The target is a DUF5678 domain-containing protein, possibly a single domain of it: MTFFESERATYHANYEALLVHEGKFVAIKGETIAGVRQTYDQVVELGYERFGPVPFLVKRIRLEDDTTSHFIRP

The starting antibody Fv, numbered sequentially along each chain, is: VH: QVQLKESGPGLVAPSQSLSITCTVSGFSLTDYFVHWVRQPPGKGLEWLGVIFLKGKTVYNSALMSRLSINRDNSKSQVFLKLNSLQTDDTAIYYCARNERTEDQVFNYWGQGTLVTVSA VL: DIQMTQSPASLSASVGETVTITCRASENIYDRLAWYQHKQGKSPQLLVYNADNLEEGVPSRFSGSGSGTQFSLKINSLQPEDFGSYYCQHHFFLPLTFGGGTKLEIK

Co-folded model of the target and the binder:
């Protein structure tokens, strides 16, 4: 599970700030966070607006000591 | 309760346009994308396009010159229009939505509406 | 665009047999692969998402596997209700595409 290593690093570097939005969704490309949205489709749209039609990370913001994984889910 | 229902013209002549309406209930078009998929008789499923929450669209590359998707959020409706019809546009047309979760997979489908393109 | 190549196009099998259907993506889609069952006269039904996650309500005799560009759907101990068409679909990024389908028929 080595995909999106840069985006995964960005998520973890910003984790405390993101966690105030637990349960919402974040879109990340490289070191850039497009934003946080309430639903998956909302954040997918934001990612397409910011990054264009390219692969980017969409991840649900979760407490990491649960069954949440350290894996990035594209 | 999430529901999608397609309404279309049934029979349309070649070179004309078809218009199909997807009426949704149980969710808001400001929260979820609606996708269009079709299946020609005896052939496989073909993704047609999606309308984003703010109204931008992404289309199947092979059809994008003839295809448009629009919506009316106040009526909970999404519209598919396909111009310059050919007989191979005959198909069952579906609208579909993902679940609230992390995936662009289609958990909710309309019943489908058959459109036949014939002289 | 990502092309999905599905094989076989058709398959005959008897009740009780185990079958495997395969799908290949033209580029890396990680685990973003879904499987659908489609029976004539009905809407498609999601079986598997994220390559190996079984949708709620789908019998455990269905299983998905694979990652990257190579994926499989396995159906153990076929039942009469399993005959129909099967499609893979990537859900990695837009535009989405389906495989060409596999028609599973009773022998």
């Amino acid at each position: 599970m080595t995909f999106f290593e840069s985006e995964r690093a960005t998520y973890h570097a910003n984790y405390e700030a993101l966690l105030v939005h637990e349960g919402k969704f974040v879109a990340i490309k490289g070191e850039t966070i497009a934003g946080v949205r309430q639903t998956y489709d909302q954040v997918v749209e934001l990612g397409y607006e910011r990054f264009g039609p390219v692969p980017f990370l969409v991840k649900r913001i979760r407490l990491e000591d649960d069954t949440t994984s350290h894996f990035i889910r594209p | 309760q999430v529901q999608l229902k397609e309404s279309g013209p049934g029979l349309v002549a070649p070179s004309q346009s078809l218009s199909i309406t997807c009426t949704v209930s149980g969710f808001s078009l400001t929260d979820y994308f609606v996708h269009w998929v079709r299946q020609p008789p005896g052939k496989g499923l073909e993704w047609l396009g999606v309308i984003f929450l703010k109204g931008k669209t992404v289309y199947n590359s092979a059809l994008m010159s003839r295809l448009s998707i629009n919506r009316d959020n106040s009526k909970s409706q999404v519209f598919l229009k396909l111009n310059s019809l050919q007989t191979d546009d005959t198909a069952i047309y579906y609208c579909a939505r993902n679940e609230r979760t992390e995936d662009q997979v289609f958990n909710y489908w309309g019943q489908g509406t058959l459109v036949t393109v014939s002289a | 665009d990502i092309q999905m190549t599905q094989s076989p196009a058709s398959l005959s099998a008897s009740v009780g047999e185990t079958v495997t259907i395969t799908c290949r993506a033209s580029e890396n889609i990680y685990d973003r692969l879904a499987w659908y069952q489609h029976k004539q006269g009905k809407s498609p039904q999601l079986l598997v998402y994220n390559a190996d996650n079984l949708e709620e309500g789908v019998p455990s005799r269905f299983s998905g596997s694979g990652s990257g560009t190579q994926f499989s759907l396995k159906i153990n101990s076929l039942q009469p209700e399993d005959f129909g068409s099967y499609y893979c679909q990537h859900h990695f990024f837009l535009p989405l595409t389906f495989g060409g389908g596999t028609k599973l028929e009773i022998k």

All the structures and binding effects here are computed rather than measured, and they may be mistaken.

The first candidate is heavy D103N, in CDR-H3, where the aspartate only grazes target Y40 and R73. Predicted binding is essentially unchanged. The asparagine still brushes Y40, while light R32 loses its contact with target R73, and with it a close approach of like charges. An amide of nearly the same shape as the acid seems to offer the target nothing new, so the starting design remains the incumbent.

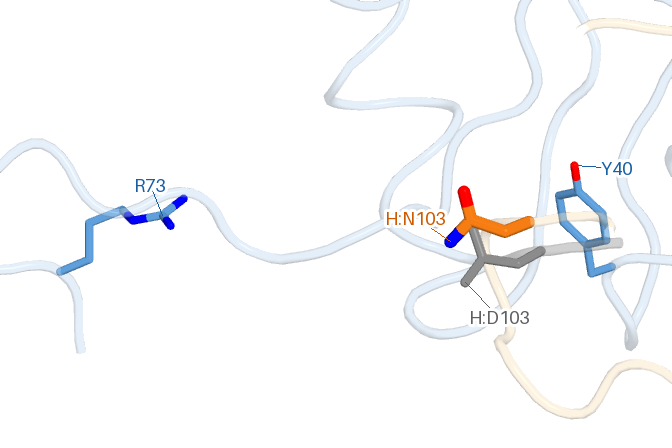
Heavy D103N beside target Y40 and R73, with the old side chain in gray, the new one in orange and the target's residues in blue. Here and below, any dashes link polar atoms that lie close in one sampled model; some don't hold up in repeat predictions, and the text doesn't count them.

Heavy K54N changes a CDR-H2 lysine that packs against target E45 and E49, hydrogen-bonds to E45 through its backbone and forms a salt bridge with E49. This swap is expected to hurt. No reliable pose emerges, so the reason has to be inferred from the old contacts: asparagine is short and neutral, and cannot replace a long, positive side chain lying across the acidic face of a helix.

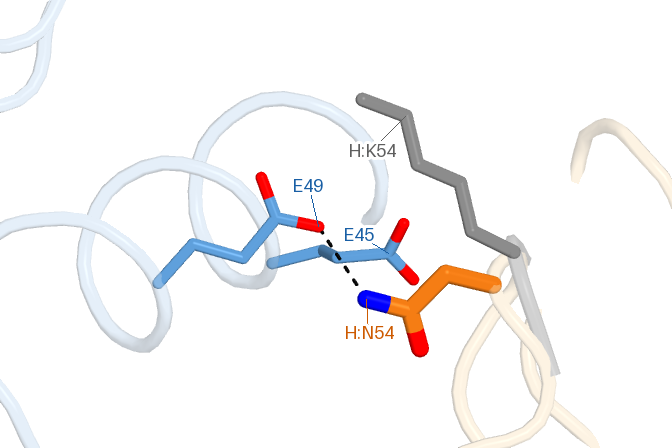
Heavy K54N with target E45 and E49.

In CDR-H1, heavy F33 rests on target D41, V44 and E45, and its backbone hydrogen-bonds to D41. Swapping it in F33W is predicted to impair binding severely. The complex cannot be modelled with confidence. A plausible reading is that the phenyl ring already fills the space against the helix, leaving no room for the larger indole.

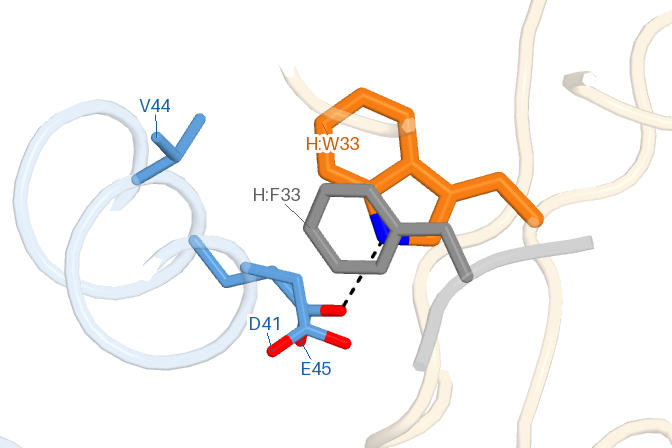
Heavy F33W with target D41, V44 and E45.

Next comes heavy L53G. This CDR-H2 leucine lies against target D41, Q42 and E45, with a backbone hydrogen bond to E45. The prediction is that glycine impairs binding, and the pose becomes uncertain. Glycine could in principle keep the backbone bond, but it has no side chain to cover the helix, and its flexibility may loosen the loop.

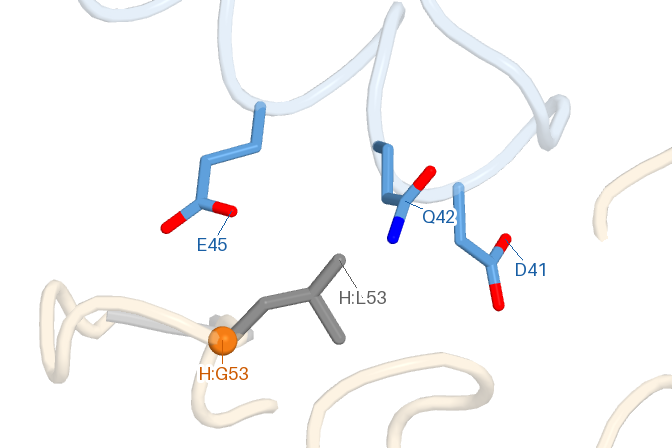
Heavy L53G with target D41, Q42 and E45.

Heavy D103G returns to the aspartate that skims target Y40 and R73. The swap is expected to help, and this candidate becomes the incumbent. G103 makes a backbone hydrogen bond to Y40, while heavy T101 gains packing on target F25 and heavy D31 on target T39. Light R32 again comes away from target R73, but that also happens with asparagine, to no benefit. More likely, removing the side chain lets CDR-H3 bring its main chain up to Y40.

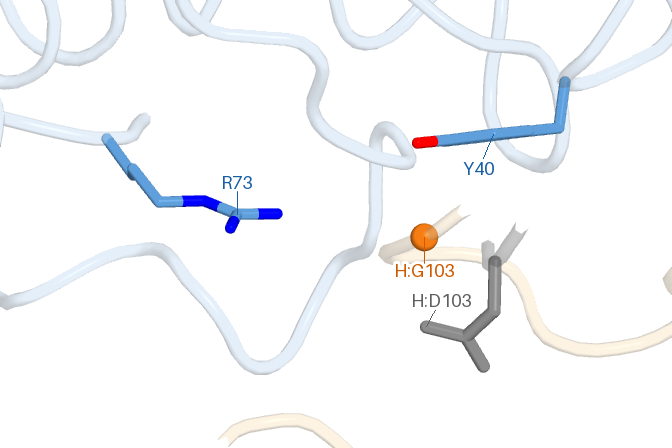
Heavy D103G with target Y40 and R73.

With heavy G55K, the change falls on a CDR-H2 glycine that has only a glancing contact with target E45. Binding is predicted to stay about the same. The lysine engages E45 no more than the glycine does, which suggests that a positive charge near an acidic patch is worth little unless it is placed to pair with it. The incumbent keeps G55.

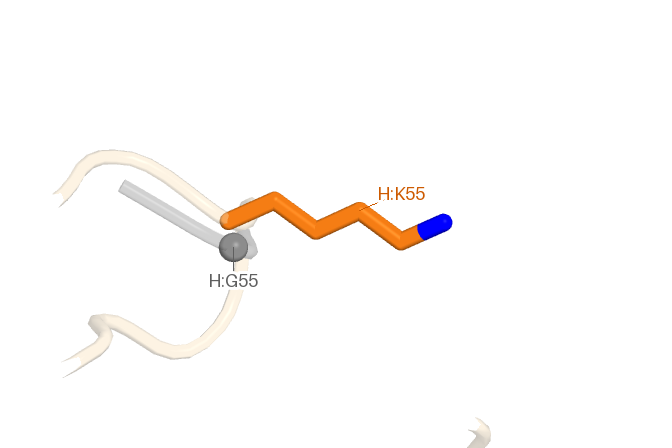
Heavy G55K, with no target residue close enough to be drawn.

The next candidate combines heavy K54R+N98D. K54 holds target E45 and the salt bridge to E49, while N98, in CDR-H3, is only loosely in touch with target Y40 and D41 in the incumbent. Together the swaps are expected to hurt badly, and there is no trustworthy pose to inspect. Arginine keeps the charge but has a bulkier tip, and the aspartate would put a negative charge near D41. Either could be responsible, and the pair does not tell us which.

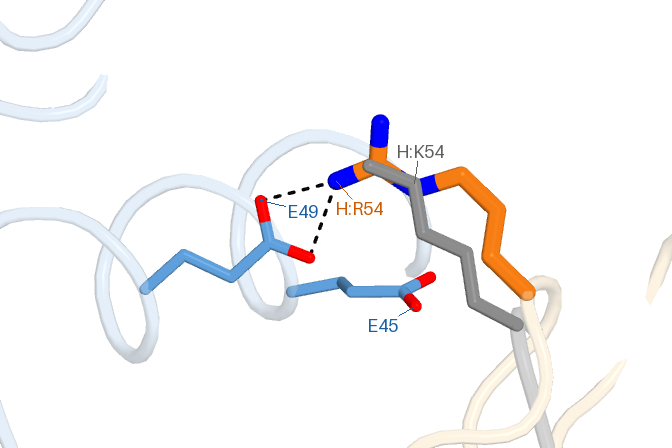
Heavy K54R, from the K54R+N98D candidate, with target E45 and E49.

Heavy L53Q puts a polar side chain in place of the leucine, which now packs on target Q42 and E45 and keeps its backbone bond to E45. It is predicted to impair binding sharply. The backbone bond survives, but the packing at this position goes, along with the contact of heavy F33 with target V44 and a hydrogen bond from heavy Q104 to target D41. Taken with the glycine result, this suggests that the position needs a hydrophobic side chain. Polar residues like glutamine and glutamate have nonpolar stems, and leucine suits those on the target helix well.

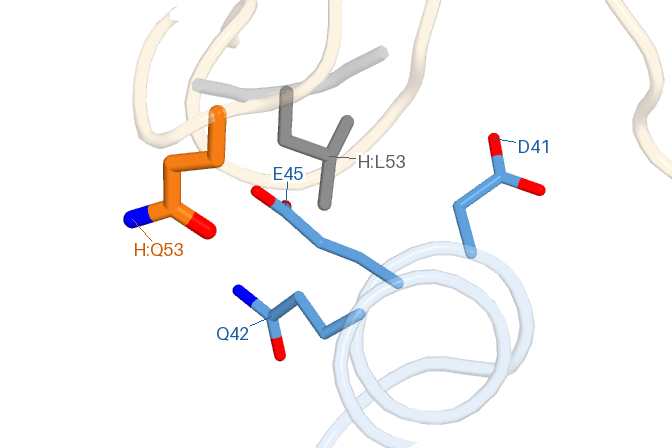
Heavy L53Q with target D41, Q42 and E45.

Heavy Y32H+V58L alters two peripheral residues: Y32 in CDR-H1 just reaches target D41, and V58 in CDR-H2 has no persistent contact with the target. The pair is predicted to improve binding, and both swaps pass into the new incumbent. H32 stays marginal to D41 and L58 merely brushes target P53, but the pose shifts. Light F92 gains packing on target F4 and light F93 on target P55, while heavy T30 and D31 give up their backbone bonds to target Q42 and T39, respectively. Heavy D31 also stops packing on T39, and light R32 comes back near target R73. The gain may lie in better seating of the light chain's aromatic rings, though neither swap can be credited alone.

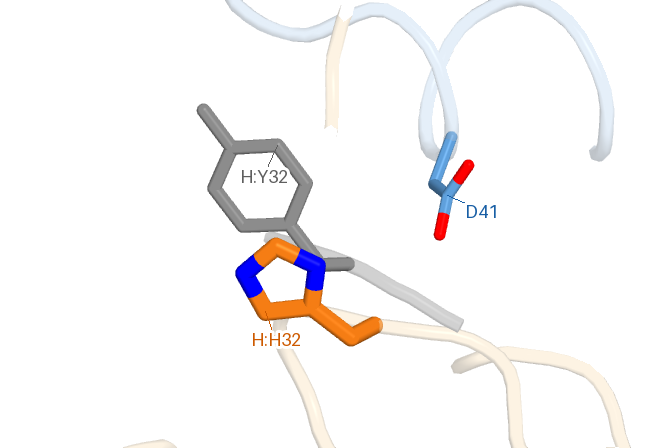
Heavy Y32H, from the Y32H+V58L candidate, with target D41.

In this pose heavy G103 makes only faint contact with target Y40, and G103W replaces it with the largest side chain available. The swap is expected to hurt. For all its size, tryptophan also does no more than graze Y40, and the other change, light R32 leaving the charge of target R73, does not explain the loss. Since glycine fares better than both aspartate and tryptophan, the loop probably benefits from being small and flexible here.

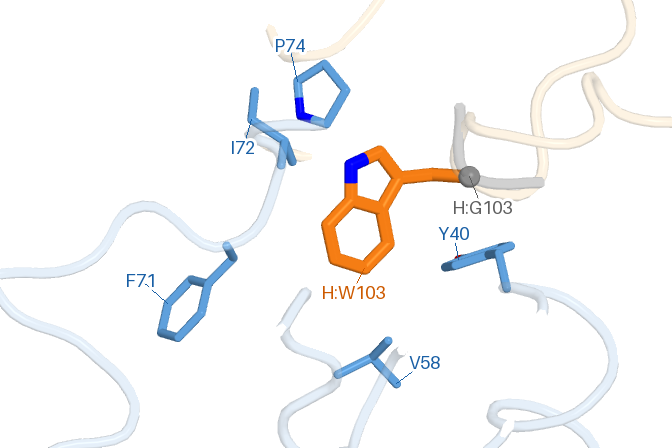
Heavy G103W with target Y40, V58, F71, I72 and P74.

Heavy F33Y adds a hydroxyl to the ring that sits on target D41, V44 and E45, above the backbone bond to D41. A large impairment of binding is predicted. Yet the tyrosine retains all of those contacts and adds hydrogen bonds to the target backbone at D41 and E45, so the contacts alone do not account for the result. Perhaps the hydroxyl crowds a snug site, or costs more to strip of water than its new bonds repay.

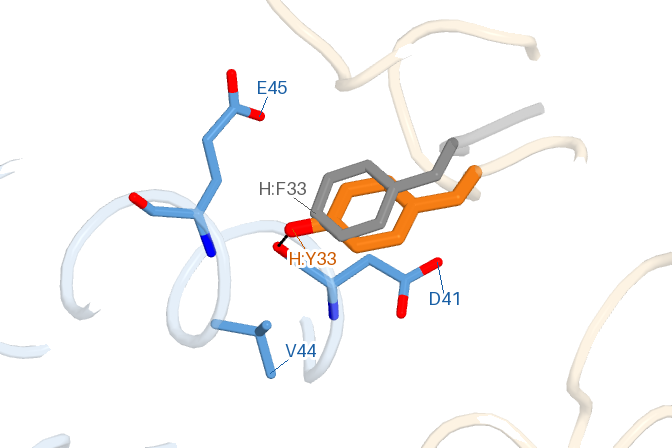
Heavy F33Y with target D41, V44 and E45.

Heavy F33D + light F93A removes an aromatic ring from each chain. Heavy F33 covers target D41, V44 and E45, and light F93, in CDR-L3, lies along the target loop at P53, V54 and P55. This candidate is expected to hurt greatly, and it yields no dependable pose. Aspartate would sit between acidic target side chains, and alanine would leave a hydrophobic loop largely uncovered. Both look unfavorable, but their shares cannot be separated.

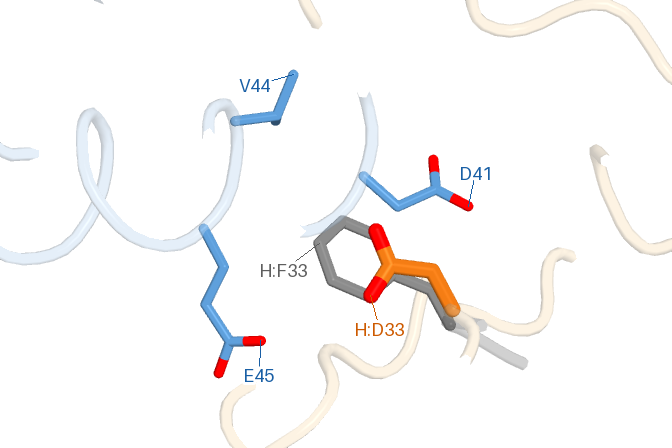
Heavy F33D, from the candidate that also carries light F93A, with target D41, V44 and E45.

Light R32W concerns the CDR-L1 arginine that packs on target I72 and R73, with its positive charge close to that of R73. Here the swap is predicted to improve binding, and it joins the incumbent. The tryptophan packs on target F3, F4 and R73, and light N50 gains a hydrogen bond to R73. The likely advantage is that repulsion gives way to useful contact, since an indole can lie against an arginine while also meeting the phenylalanines at the target's N-terminus.

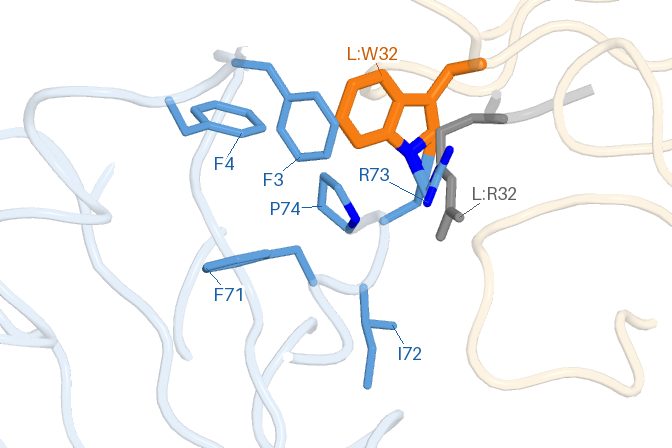
Light R32W with target F3, F4, F71, I72, R73 and P74.

Heavy F33M tries a flexible, nonaromatic side chain where the phenylalanine contacts target D41, V44 and E45. It is expected neither to help nor to hurt appreciably. Methionine keeps the backbone bond to D41 and the packing on D41 and V44, though not on E45. Set beside tryptophan and tyrosine, this suggests that the site needs a nonpolar group of suitable size more than it needs a ring. The incumbent retains F33.

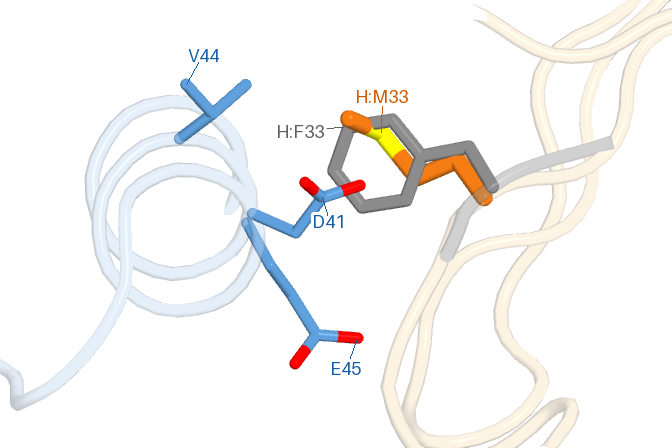
Heavy F33M with target D41, V44 and E45.

At heavy K56S, the CDR-H2 lysine being replaced has no lasting contact with the target. The swap leaves predicted binding much as it was and is not carried forward. Serine comes just within reach of target E45. Unlike heavy K54, this lysine has no salt bridge to lose, which probably makes its charge dispensable.

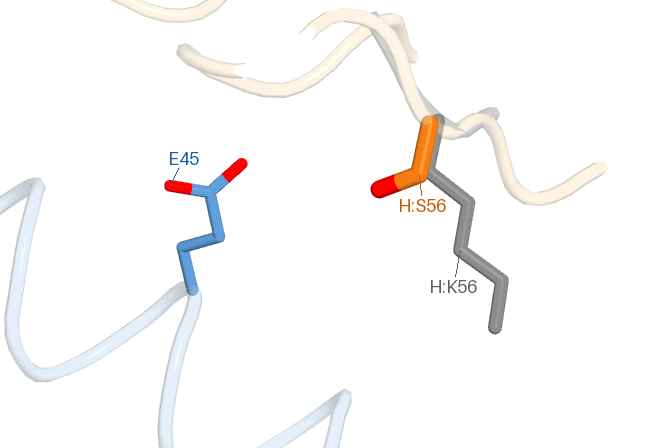
Heavy K56S with target E45.

Heavy F52A trims away the CDR-H2 ring that packs against target E45 and Y48. This is predicted to impair binding heavily, and the model no longer settles on a convincing pose. A methyl group presumably cannot span the glutamate's stem and the tyrosine ring a helical turn away, leaving a gap in the middle of the interface.

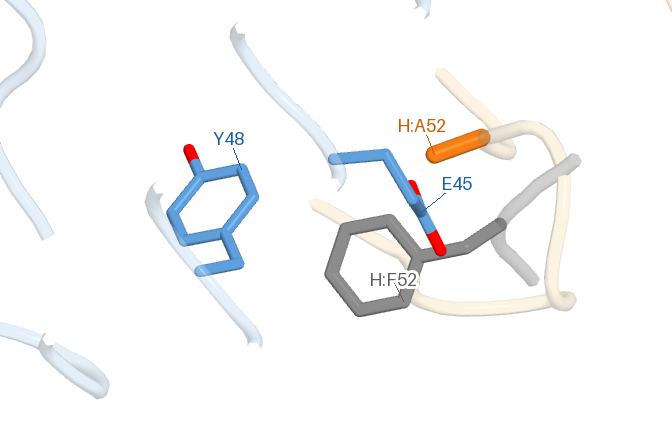
Heavy F52A with target E45 and Y48.

Light F92P replaces the CDR-L3 phenylalanine that contacts target F4 and P55. The swap is expected to hurt a great deal. The pose shifts, and the proline only skims target Y40. Light W32 loses target F3, light Y30 loses target M1 and heavy T101 comes off Y40, while heavy Q104 gains a hydrogen bond to target D41. Losing the ring and constraining the backbone may both contribute to unseating the light chain's aromatic cluster.

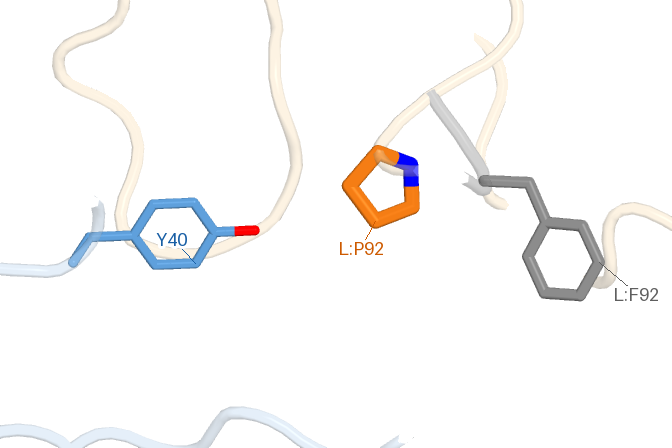
Light F92P with target Y40, the old binder laid onto the new pose.

The best design overall is the incumbent carrying heavy Y32H+V58L+D103G and light R32W. It is predicted to bind far better than the starting design, with a confidently modelled interface, and its sequence is: VH: QVQLKESGPGLVAPSQSLSITCTVSGFSLTDHFVHWVRQPPGKGLEWLGVIFLKGKTLYNSALMSRLSINRDNSKSQVFLKLNSLQTDDTAIYYCARNERTEGQVFNYWGQGTLVTVSA VL: DIQMTQSPASLSASVGETVTITCRASENIYDWLAWYQHKQGKSPQLLVYNADNLEEGVPSRFSGSGSGTQFSLKINSLQPEDFGSYYCQHHFFLPLTFGGGTKLEIK

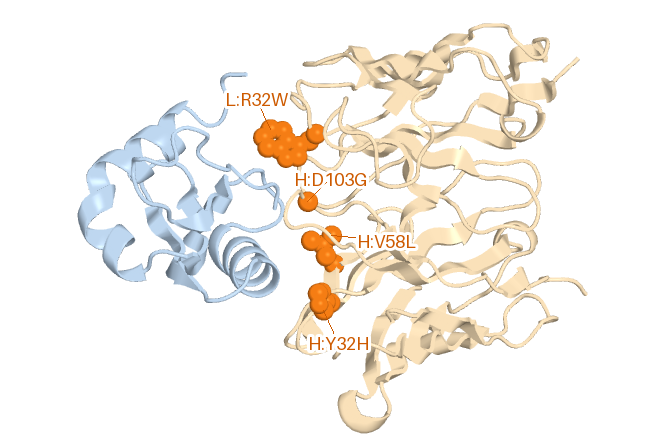
The whole final complex, with the target in pale blue, the binder in pale orange and the side chains that differ from the start as orange spheres.

On the target helix from Y40 to E49, the predictions favor close nonpolar packing supported by backbone hydrogen bonds. Heavy 33 needs a moderately sized hydrophobic side chain over target D41 and V44, either phenylalanine or methionine. Heavy 52 favors a ring against target E45 and Y48, heavy 53 a leucine on the helix surface, and heavy 54 a lysine that reaches target E49. Glycine suits heavy 103, where the backbone meets target Y40, and light L94 adds packing and a backbone bond at target Y48.

On the target's loops and termini, the predictions favor aromatic residues from the light chain: Y30 against target M1 and F3, W32 against F3, F4 and R73, F92 against F4 and P55, and F93 along P53 to P55. Target R73 is better met by that tryptophan, with a salt bridge from light D31 and a hydrogen bond from light N50, than by another arginine.

The changes to avoid, as modelled, are extra bulk or polarity at heavy 33, loss of the hydrophobic side chains at heavy 52 and 53, a short neutral residue at heavy 54, a large one at heavy 103 and proline at light 92. Adding or removing charge at heavy 55 and 56, on the rim, makes little predicted difference.